Binder design against a helix-turn-helix domain-containing protein from Ruthenibacterium lactatiformans

Target sequence: MDWDKVIRTNIRYIIKDKGFVQKAVACRAGYSKQTFNNMLTGRRIIRADEIPRIAGALGCDSKDLYAPPKESAV

Starting antibody Fv, with heavy (HC) and light (LC) chains each numbered sequentially: VH: EVKLEESGAELVRPGASVTLSCAASGYTFTDYYMHWVKQPPVGGLEWIGTLYPKNGDTAYNQNFKGRATLTADKSSSTAYMELRSLTSEDSAVYYCTRQLVRSSSSSSFGSLLYWGQGTSVTVSS VL: DIQMTQSPSSLSASLGGKVTITCQSSQDIDFVLGWYQHKPGKGPRLLIHYSELSQPDIPSRFSGSGSGRDYSFSISNLEPEDTATYYCLQPDRKSVTFGAGTKLELK

Predicted starting complex, target first:
């Protein structure tokens, strides 16, 4: 329901699931460590035009950031 | 739809063993960790252990290690918990519950979304 | 080995009010914490997972927050059906741990 929470939760989930370092993902996406941390803690809104760049840094499809973690496909 | 159907209520004597079952349907049984949780009549929920049906991998709460055995039958999509050397402190409701997220070597933090209805076990002297 | 310290153990509150329940873990569990509602005769119900993310059918008056070791769960605009015991849970792969629970009663 709250899309900001869905998106930042999926980013954090993927970082943890893939064993990435948050600072390294920030760098790959073109953000400072602080800016990216503010996104993930909800202090900064993630704009729609930023989603493809973040998904690229995570190695996932943009749609994966809009689908909250639920039951996996069969 | 995902459904976990647990076996019926059990009345057992101290020192005996009991085996509870949890029949799963509506998903690929071997892809998800199955957990077991105890609800005593007094006190809070207590995790017993987990089993990954694909390969039989298990882990147990230290309080139940040596007394609980988790198994699964892939052909019937049924998980089992055997609890041995029962005492009155084992009288409780026991739940099976499935992890939300498909299991993998990296995915260790799924929520417990799907629960059975619970099996009441009464140990009477 | 992770211990979850849940406070308070019980609450009494008025309809329409707000309550807050806390859990503190003995180790940093990052953001991976769930909040469960448990009513007699039913299995536990997942309300919030990953600290702050509500399940689809959960009213917005249920909310969660926190990270690291400190987590909070709040219920606003309390309704009679909110009478239940609430648990935090850290679901580490092979070391699942519940908080001791918080029994909520409405006056």
């Amino acid at each position: 329901m709250d899309w900001d929470k869905v998106i930042r939760t999926n980013i954090r989930y993927i970082i943890k699931d893939k064993g990435f370092v948050q600072k390294a993902v920030a760098c790959r996406a073109g953000y400072s460590k602080q800016t990216f941390n503010n996104m993930l803690t909800g202090r900064r809104i993630i704009r729609a035009d930023e989603i493809p760049r973040i998904a690229g840094a995570l190695g996932c499809d943009s749609k994966d950031l809009y689908a909250p973690p639920k039951e996996s496909a069969v | 739809e995902v459904k976990l159907e647990e076996s019926g209520a059990e009345l057992v004597r101290p020192g005996a063993s009991v085996t509870l079952s949890c029949a799963a349907s509506g998903y690929t049984f071997t892809d998800y960790y199955m957990h077991w949780v105890k609800q005593p009549p007094v006190g809070g929920l207590e995790w017993i252990g987990t089993l990954y049906p694909k390969n039989g991998d298990t882990a147990y709460n230290q309080n139940f290690k040596g007394r609980a055995t988790l198994t699964a039958d892939k052909s019937s999509s049924t998980a089992y918990m055997e609890l041995r050397s029962l005492t009155s402190e084992d009288s409780a409701v026991y739940y099976c519950t499935r992890q939300l997220v498909r299991s993998s070597s990296s995915s260790s933090f799924g929520s417990l979304l799907y629960w059975g209805q619970g099996t009441s076990v009464t140990v009477s002297s | 080995d992770i211990q979850m310290t849940q406070s308070p153990s019980s609450l009494s509150a008025s309809l329409g009010g707000k309550v807050t329940i806390t859990c503190q873990s003995s180790q940093d569990i990052d953001f991976v914490l769930g909040w469960y509602q448990h009513k007699p005769g039913k299995g536990p119900r997942l309300l919030i997972h990953y600290s702050e993310l509500s399940q689809p059918d959960i009213p917005s008056r249920f909310s969660g927050s926190g990270s690291g070791r400190d987590y909070s769960f709040s219920i606003s605009n309390l309704e009679p059906e909110d009478t239940a015991t609430y648990y935090c849970l850290q679901p580490d792969r092979k070391s699942v741990t519940f908080g001791a629970g918080t029994k909520l009663e409405l006056k």

Nothing here was measured: all structures and effects on binding are model predictions.

1. LC E52 lies against target K5 and forms a salt bridge with R8, while LC L53 nestles among target K5, V6, T9 and P69. Does LC E52Q + L53M weaken or strengthen the predicted grip? Result: It weakens it, and the design cannot be placed reliably. The lost charge or the reshaped hydrophobic contact could be responsible.

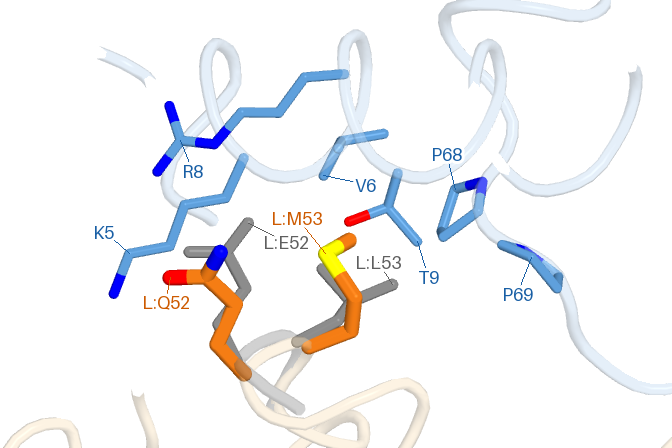
LC E52Q + L53M near target K5, V6, R8, T9 and P69, with old side chains gray, new ones orange and target residues blue. Dashes in these pictures mark polar contacts in a single prediction; the text goes by what most predictions agree on, which may be fewer bonds.

2. Does LC L53E, replacing the leucine beside target V6 and P69, improve predicted affinity? Result: No, it drops, and the pose is uncertain. This largely nonpolar patch probably suits leucine better than a carboxylate.

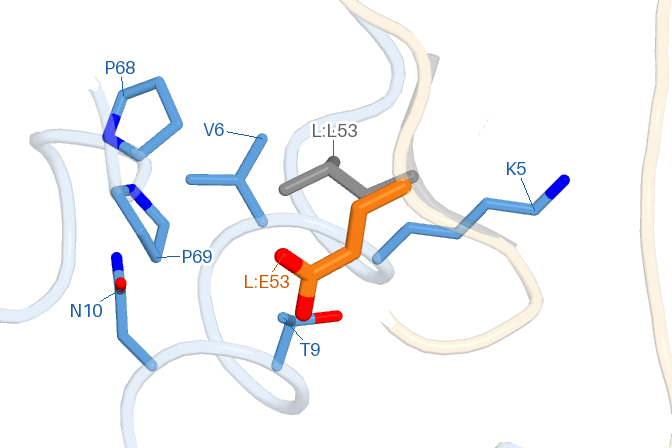
LC L53E near target K5, V6, T9 and P69.

3. What verdict would you give LC E52L, which replaces the partner of target K5 and R8? Result: Unfavourable; predicted binding goes down. No dependable pose emerges. Leucine cannot pair with arginine's charge, which likely contributes.

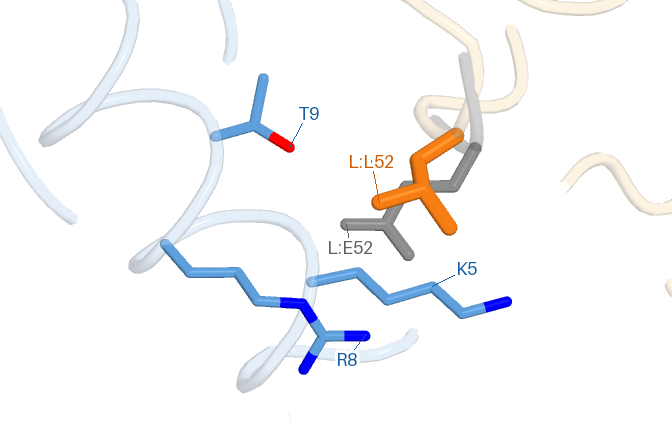
LC E52L near target K5, R8 and T9.

4. LC D30 forms salt bridges with target R12 and K16. Would the binder be expected to bind better or worse after LC D30W? Result: Better, and this becomes the running best. Tryptophan hydrogen-bonds to the target's R12 backbone and rests against I15, K16, Q22 and L40. Target R12 also gains a salt bridge with LC E52 and a hydrogen bond with the LC Y50 backbone. Covering this broad, partly hydrophobic surface apparently outweighs the lost charge pairs.

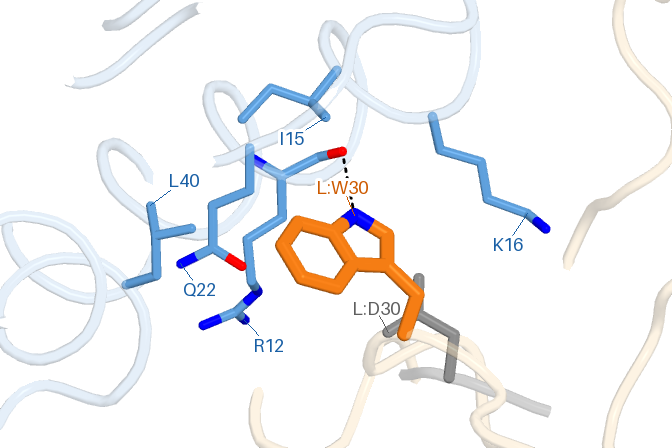
LC D30W near target R12, I15, K16, Q22 and L40.

5. LC Y50 contacts target T9, Y13 and P69, and its backbone bonds to R12. Does LC Y50F weaken or strengthen the modelled grip? Result: It weakens it. Phenylalanine keeps all these contacts, and LC W30 adds a hydrogen bond to target Q22, so the contacts do not explain the loss.

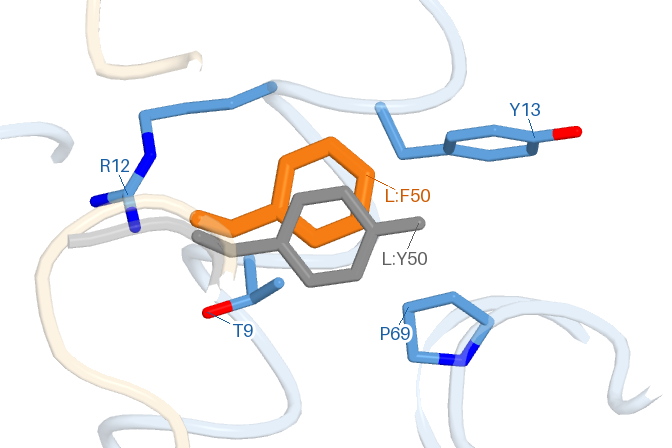
LC Y50F near target T9, R12, Y13 and P69.

6. LC E52 now bridges target R8 and R12 as well as touching K5. Does LC E52T improve predicted affinity? Result: No, it falls sharply, with no trustworthy pose. Threonine probably lacks both the reach and the charge to engage the arginines.

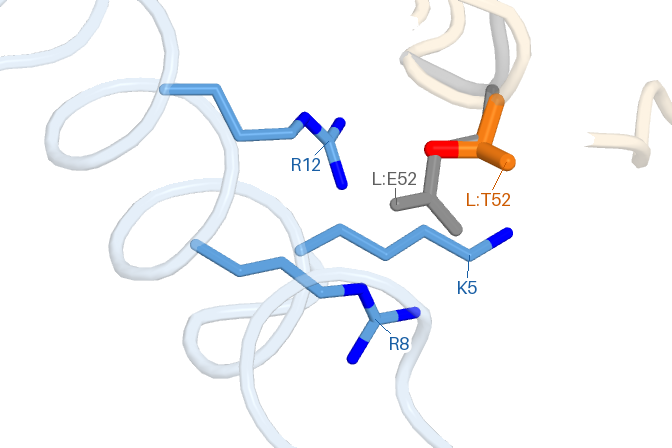
LC E52T near target K5, R8 and R12.

7. HC Y32 initially bonds to the target's S72 backbone but has no stable contact in the running best. What is your verdict on HC Y32N? Result: Favourable; predicted binding goes up, and the edit is kept. Asparagine makes no lasting contact either, but HC R98 now bonds to the target's E71 backbone, HC L100 meets target A73, and HC R102 meets target Y13. The effect seems indirect, perhaps letting CDR-H3 settle differently.

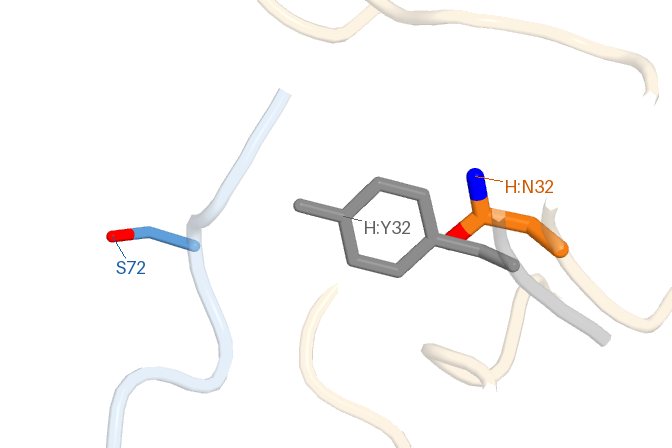
HC Y32N near target S72.

8. HC G110 grazes target E71, and LC L53 sits against target K5, V6, T9 and P69. Is predicted binding better or worse after HC G110N + LC L53I? Result: Much worse, and the binder's placement is uncertain. Losing glycine's flexibility could strain the loop, or isoleucine's branching could spoil the fit; the two cannot be separated.

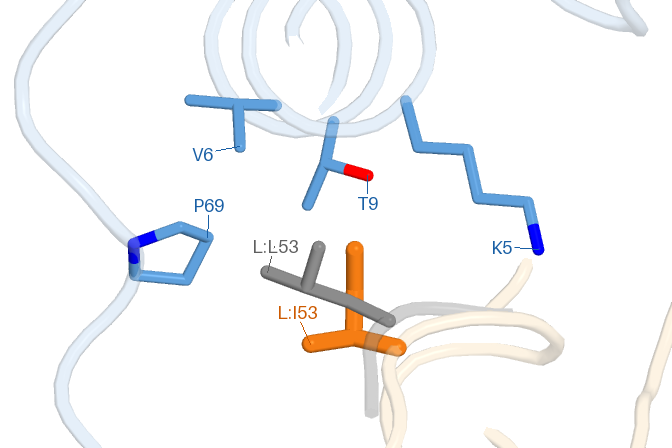
LC L53I near target K5, V6, T9 and P69.

9. LC W30 covers target R12, I15, K16, Q22 and L40. Does LC W30E weaken or strengthen the predicted grip? Result: It weakens it greatly. Glutamate makes only a salt bridge with target K16, and HC contacts along target K70 to A73 rearrange. Both acids fare worse than tryptophan here, suggesting that coverage matters more than charge pairing.

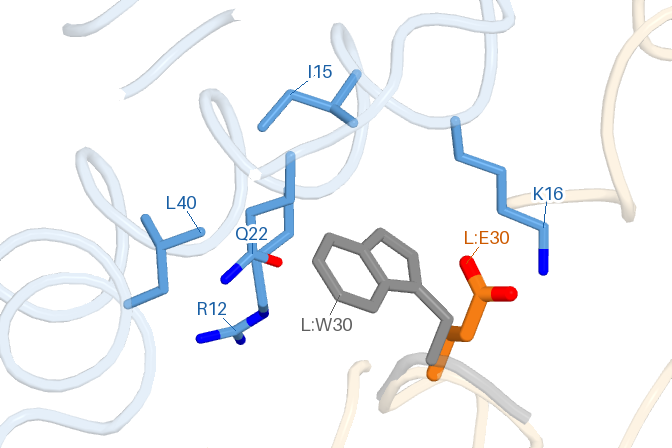
LC W30E near target R12, I15, K16, Q22 and L40.

10. HC Q99 has no consistent contact with the target. Does HC Q99E improve computed affinity? Result: No, it drops. Glutamate finds no partner, and the pose moves. HC R98 gains a salt bridge with target E71, but the HC R98 and R102 bonds to the target's backbone disappear. The added charge may disturb CDR-H3.

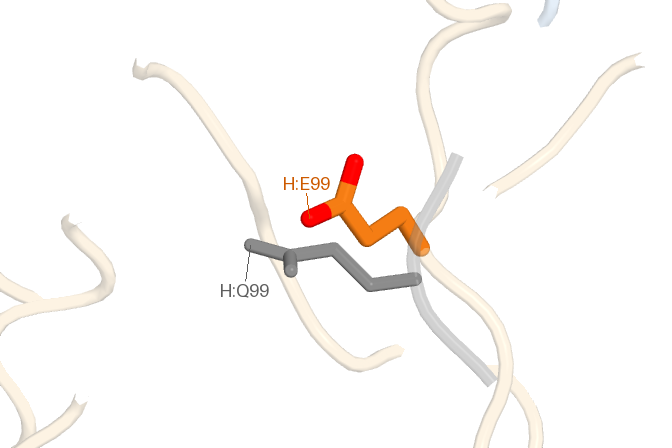
HC Q99E, with no target residue close enough to draw.

11. HC L113 touches target E71 and S72, and LC F31 leans on target R12. What verdict would you give HC L113S + LC F31W? Result: Favourable; predicted binding rises, and both edits carry forward. Tryptophan keeps target R12 and reaches L40 and T41. Serine retains only target E71, and HC L100 leaves target A73. The larger ring plausibly helps, though neither edit is tested alone.

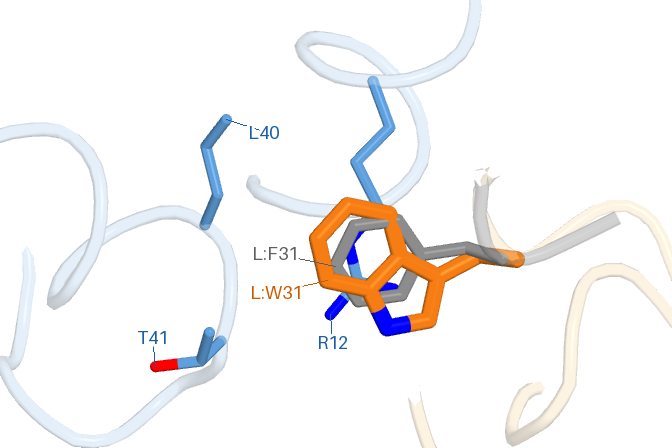
LC F31W near target R12, L40 and T41.

12. HC S107 only brushes target D17. Would you expect better or worse binding after HC S107M? Result: Neither; predicted binding is similar, and the running best stands. Methionine skims target K16, while HC S111 gains a hydrogen bond to target E71. Position 107 seems too peripheral to matter much.

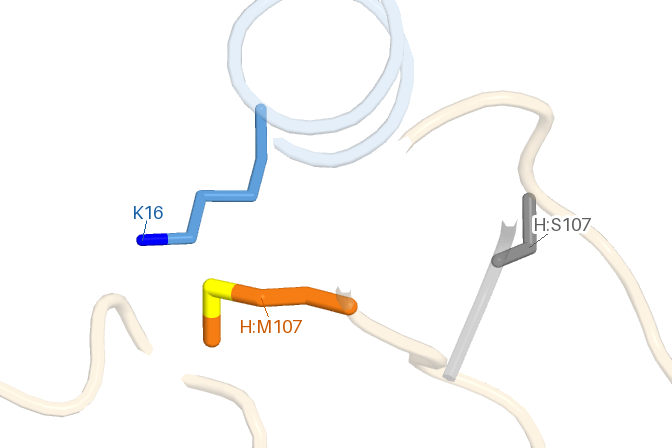
HC S107M near target K16.

13. HC S105 grazes target D17, while HC S111 rests on target E71 and bonds to it through its own backbone. Does HC S105K + S111R weaken or strengthen the modelled grip? Result: It weakens it greatly. Lysine finds no stable partner, and arginine touches target E71 and bonds to the P69 backbone. Contacts are lost between HC F109 and target D17, HC S113 and target E71, and LC W30 and target Q22. Extra positive charge may suit this basic surface poorly, but neither edit can be singled out.

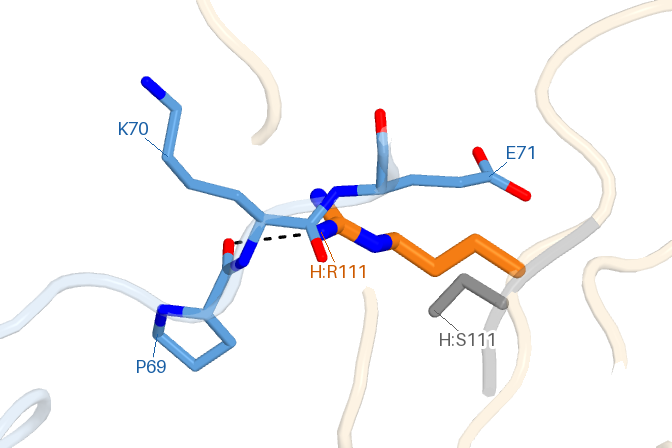
HC S111R near target P69, K70 and E71.

14. Does LC E52D, shortening the acid that touches target K5 and bridges R8 and R12, improve predicted affinity? Result: No, it falls sharply. Both salt bridges survive and aspartate's backbone bonds to target K5, but LC L53 loses target V6. Charge alone appears insufficient; glutamate's length may let its neighbour sit properly.

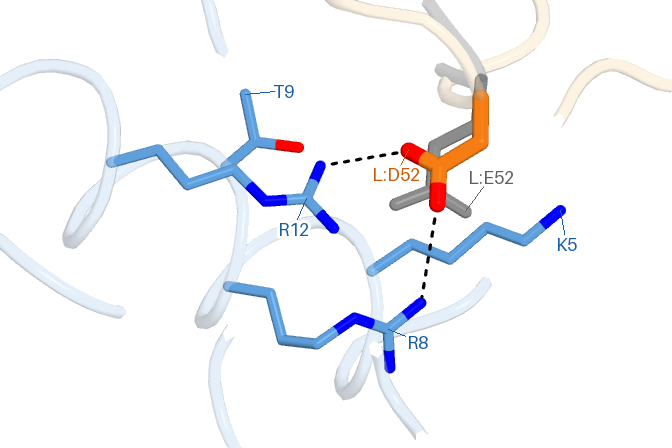
LC E52D near target K5, R8, T9 and R12.

15. HC S113 lies against target E71. What is your verdict on HC S113N? Result: Neutral; predicted binding is flat, so serine stays. Asparagine bonds to the target's E71 backbone, and HC L100 picks up target K70. Either small polar side chain seems acceptable.

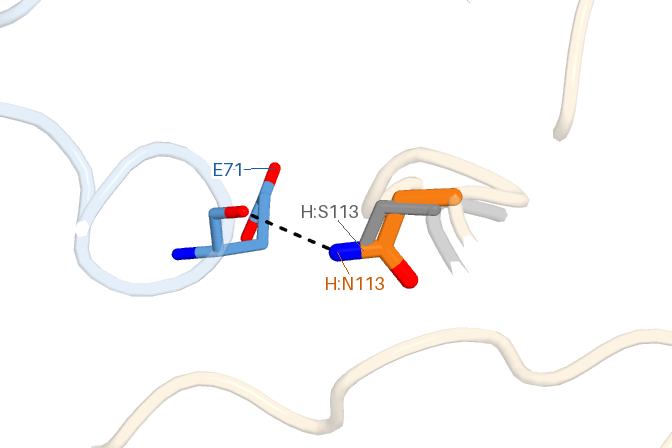
HC S113N near target E71.

16. HC S111 contacts target E71 and bonds to it through its own backbone. Is predicted binding better or worse after HC S111F? Result: Better, and the edit is kept. Phenylalanine preserves both interactions. Target E71 gains a salt bridge with HC R102 and contact with LC L46, while HC S108 meets target Y13. Although HC F109 leaves target Y13, K16 and D17, the ring may reorganise the loop to enclose E71 more closely.

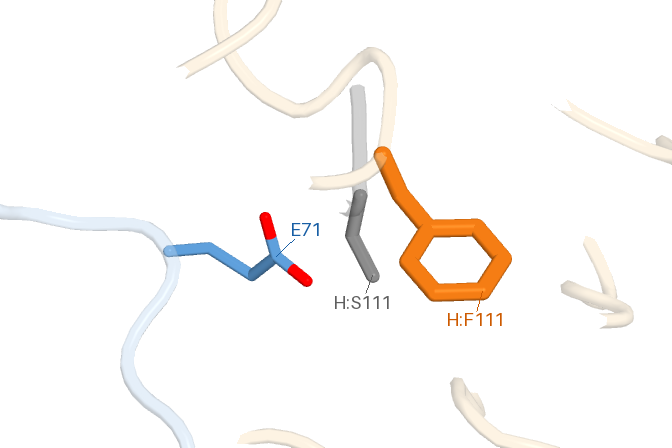
HC S111F near target E71.

Design 16 is the overall best, combining HC Y32N + S111F + L113S with LC D30W + F31W. It has a confidently modelled interface and is predicted to bind far better than the start.

Final sequence: VH: EVKLEESGAELVRPGASVTLSCAASGYTFTDNYMHWVKQPPVGGLEWIGTLYPKNGDTAYNQNFKGRATLTADKSSSTAYMELRSLTSEDSAVYYCTRQLVRSSSSSSFGFLSYWGQGTSVTVSS VL: DIQMTQSPSSLSASLGGKVTITCQSSQDIWWVLGWYQHKPGKGPRLLIHYSELSQPDIPSRFSGSGSGRDYSFSISNLEPEDTATYYCLQPDRKSVTFGAGTKLELK

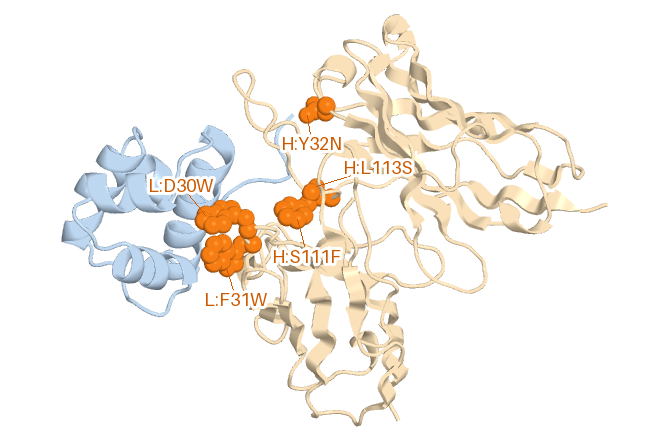
The final complex, with the target pale blue, the binder pale orange and side chains that differ from the start as orange spheres.

Against the target's helices, the predictions favour tryptophan at LC 30, covering target R12, I15, K16 and L40, and probably another at LC 31, reaching target T41. They favour tyrosine at LC 50 over target T9, Y13 and P69, glutamate at LC 52 between target R8 and R12, and leucine at LC 53 beside target V6.

Along the target's K70 to A73 loop, they favour phenylalanine at HC 111, with HC R98 and R102 bonding to the target's backbone and HC 113 tolerating serine or asparagine. Away from direct contact, asparagine is preferred to tyrosine at HC 32.

The predictions argue against acids at LC 30, LC 53 and HC 99, removing the LC Y50 hydroxyl, adding basic residues at HC 105 and 111 together, and replacing LC E52, even with aspartate.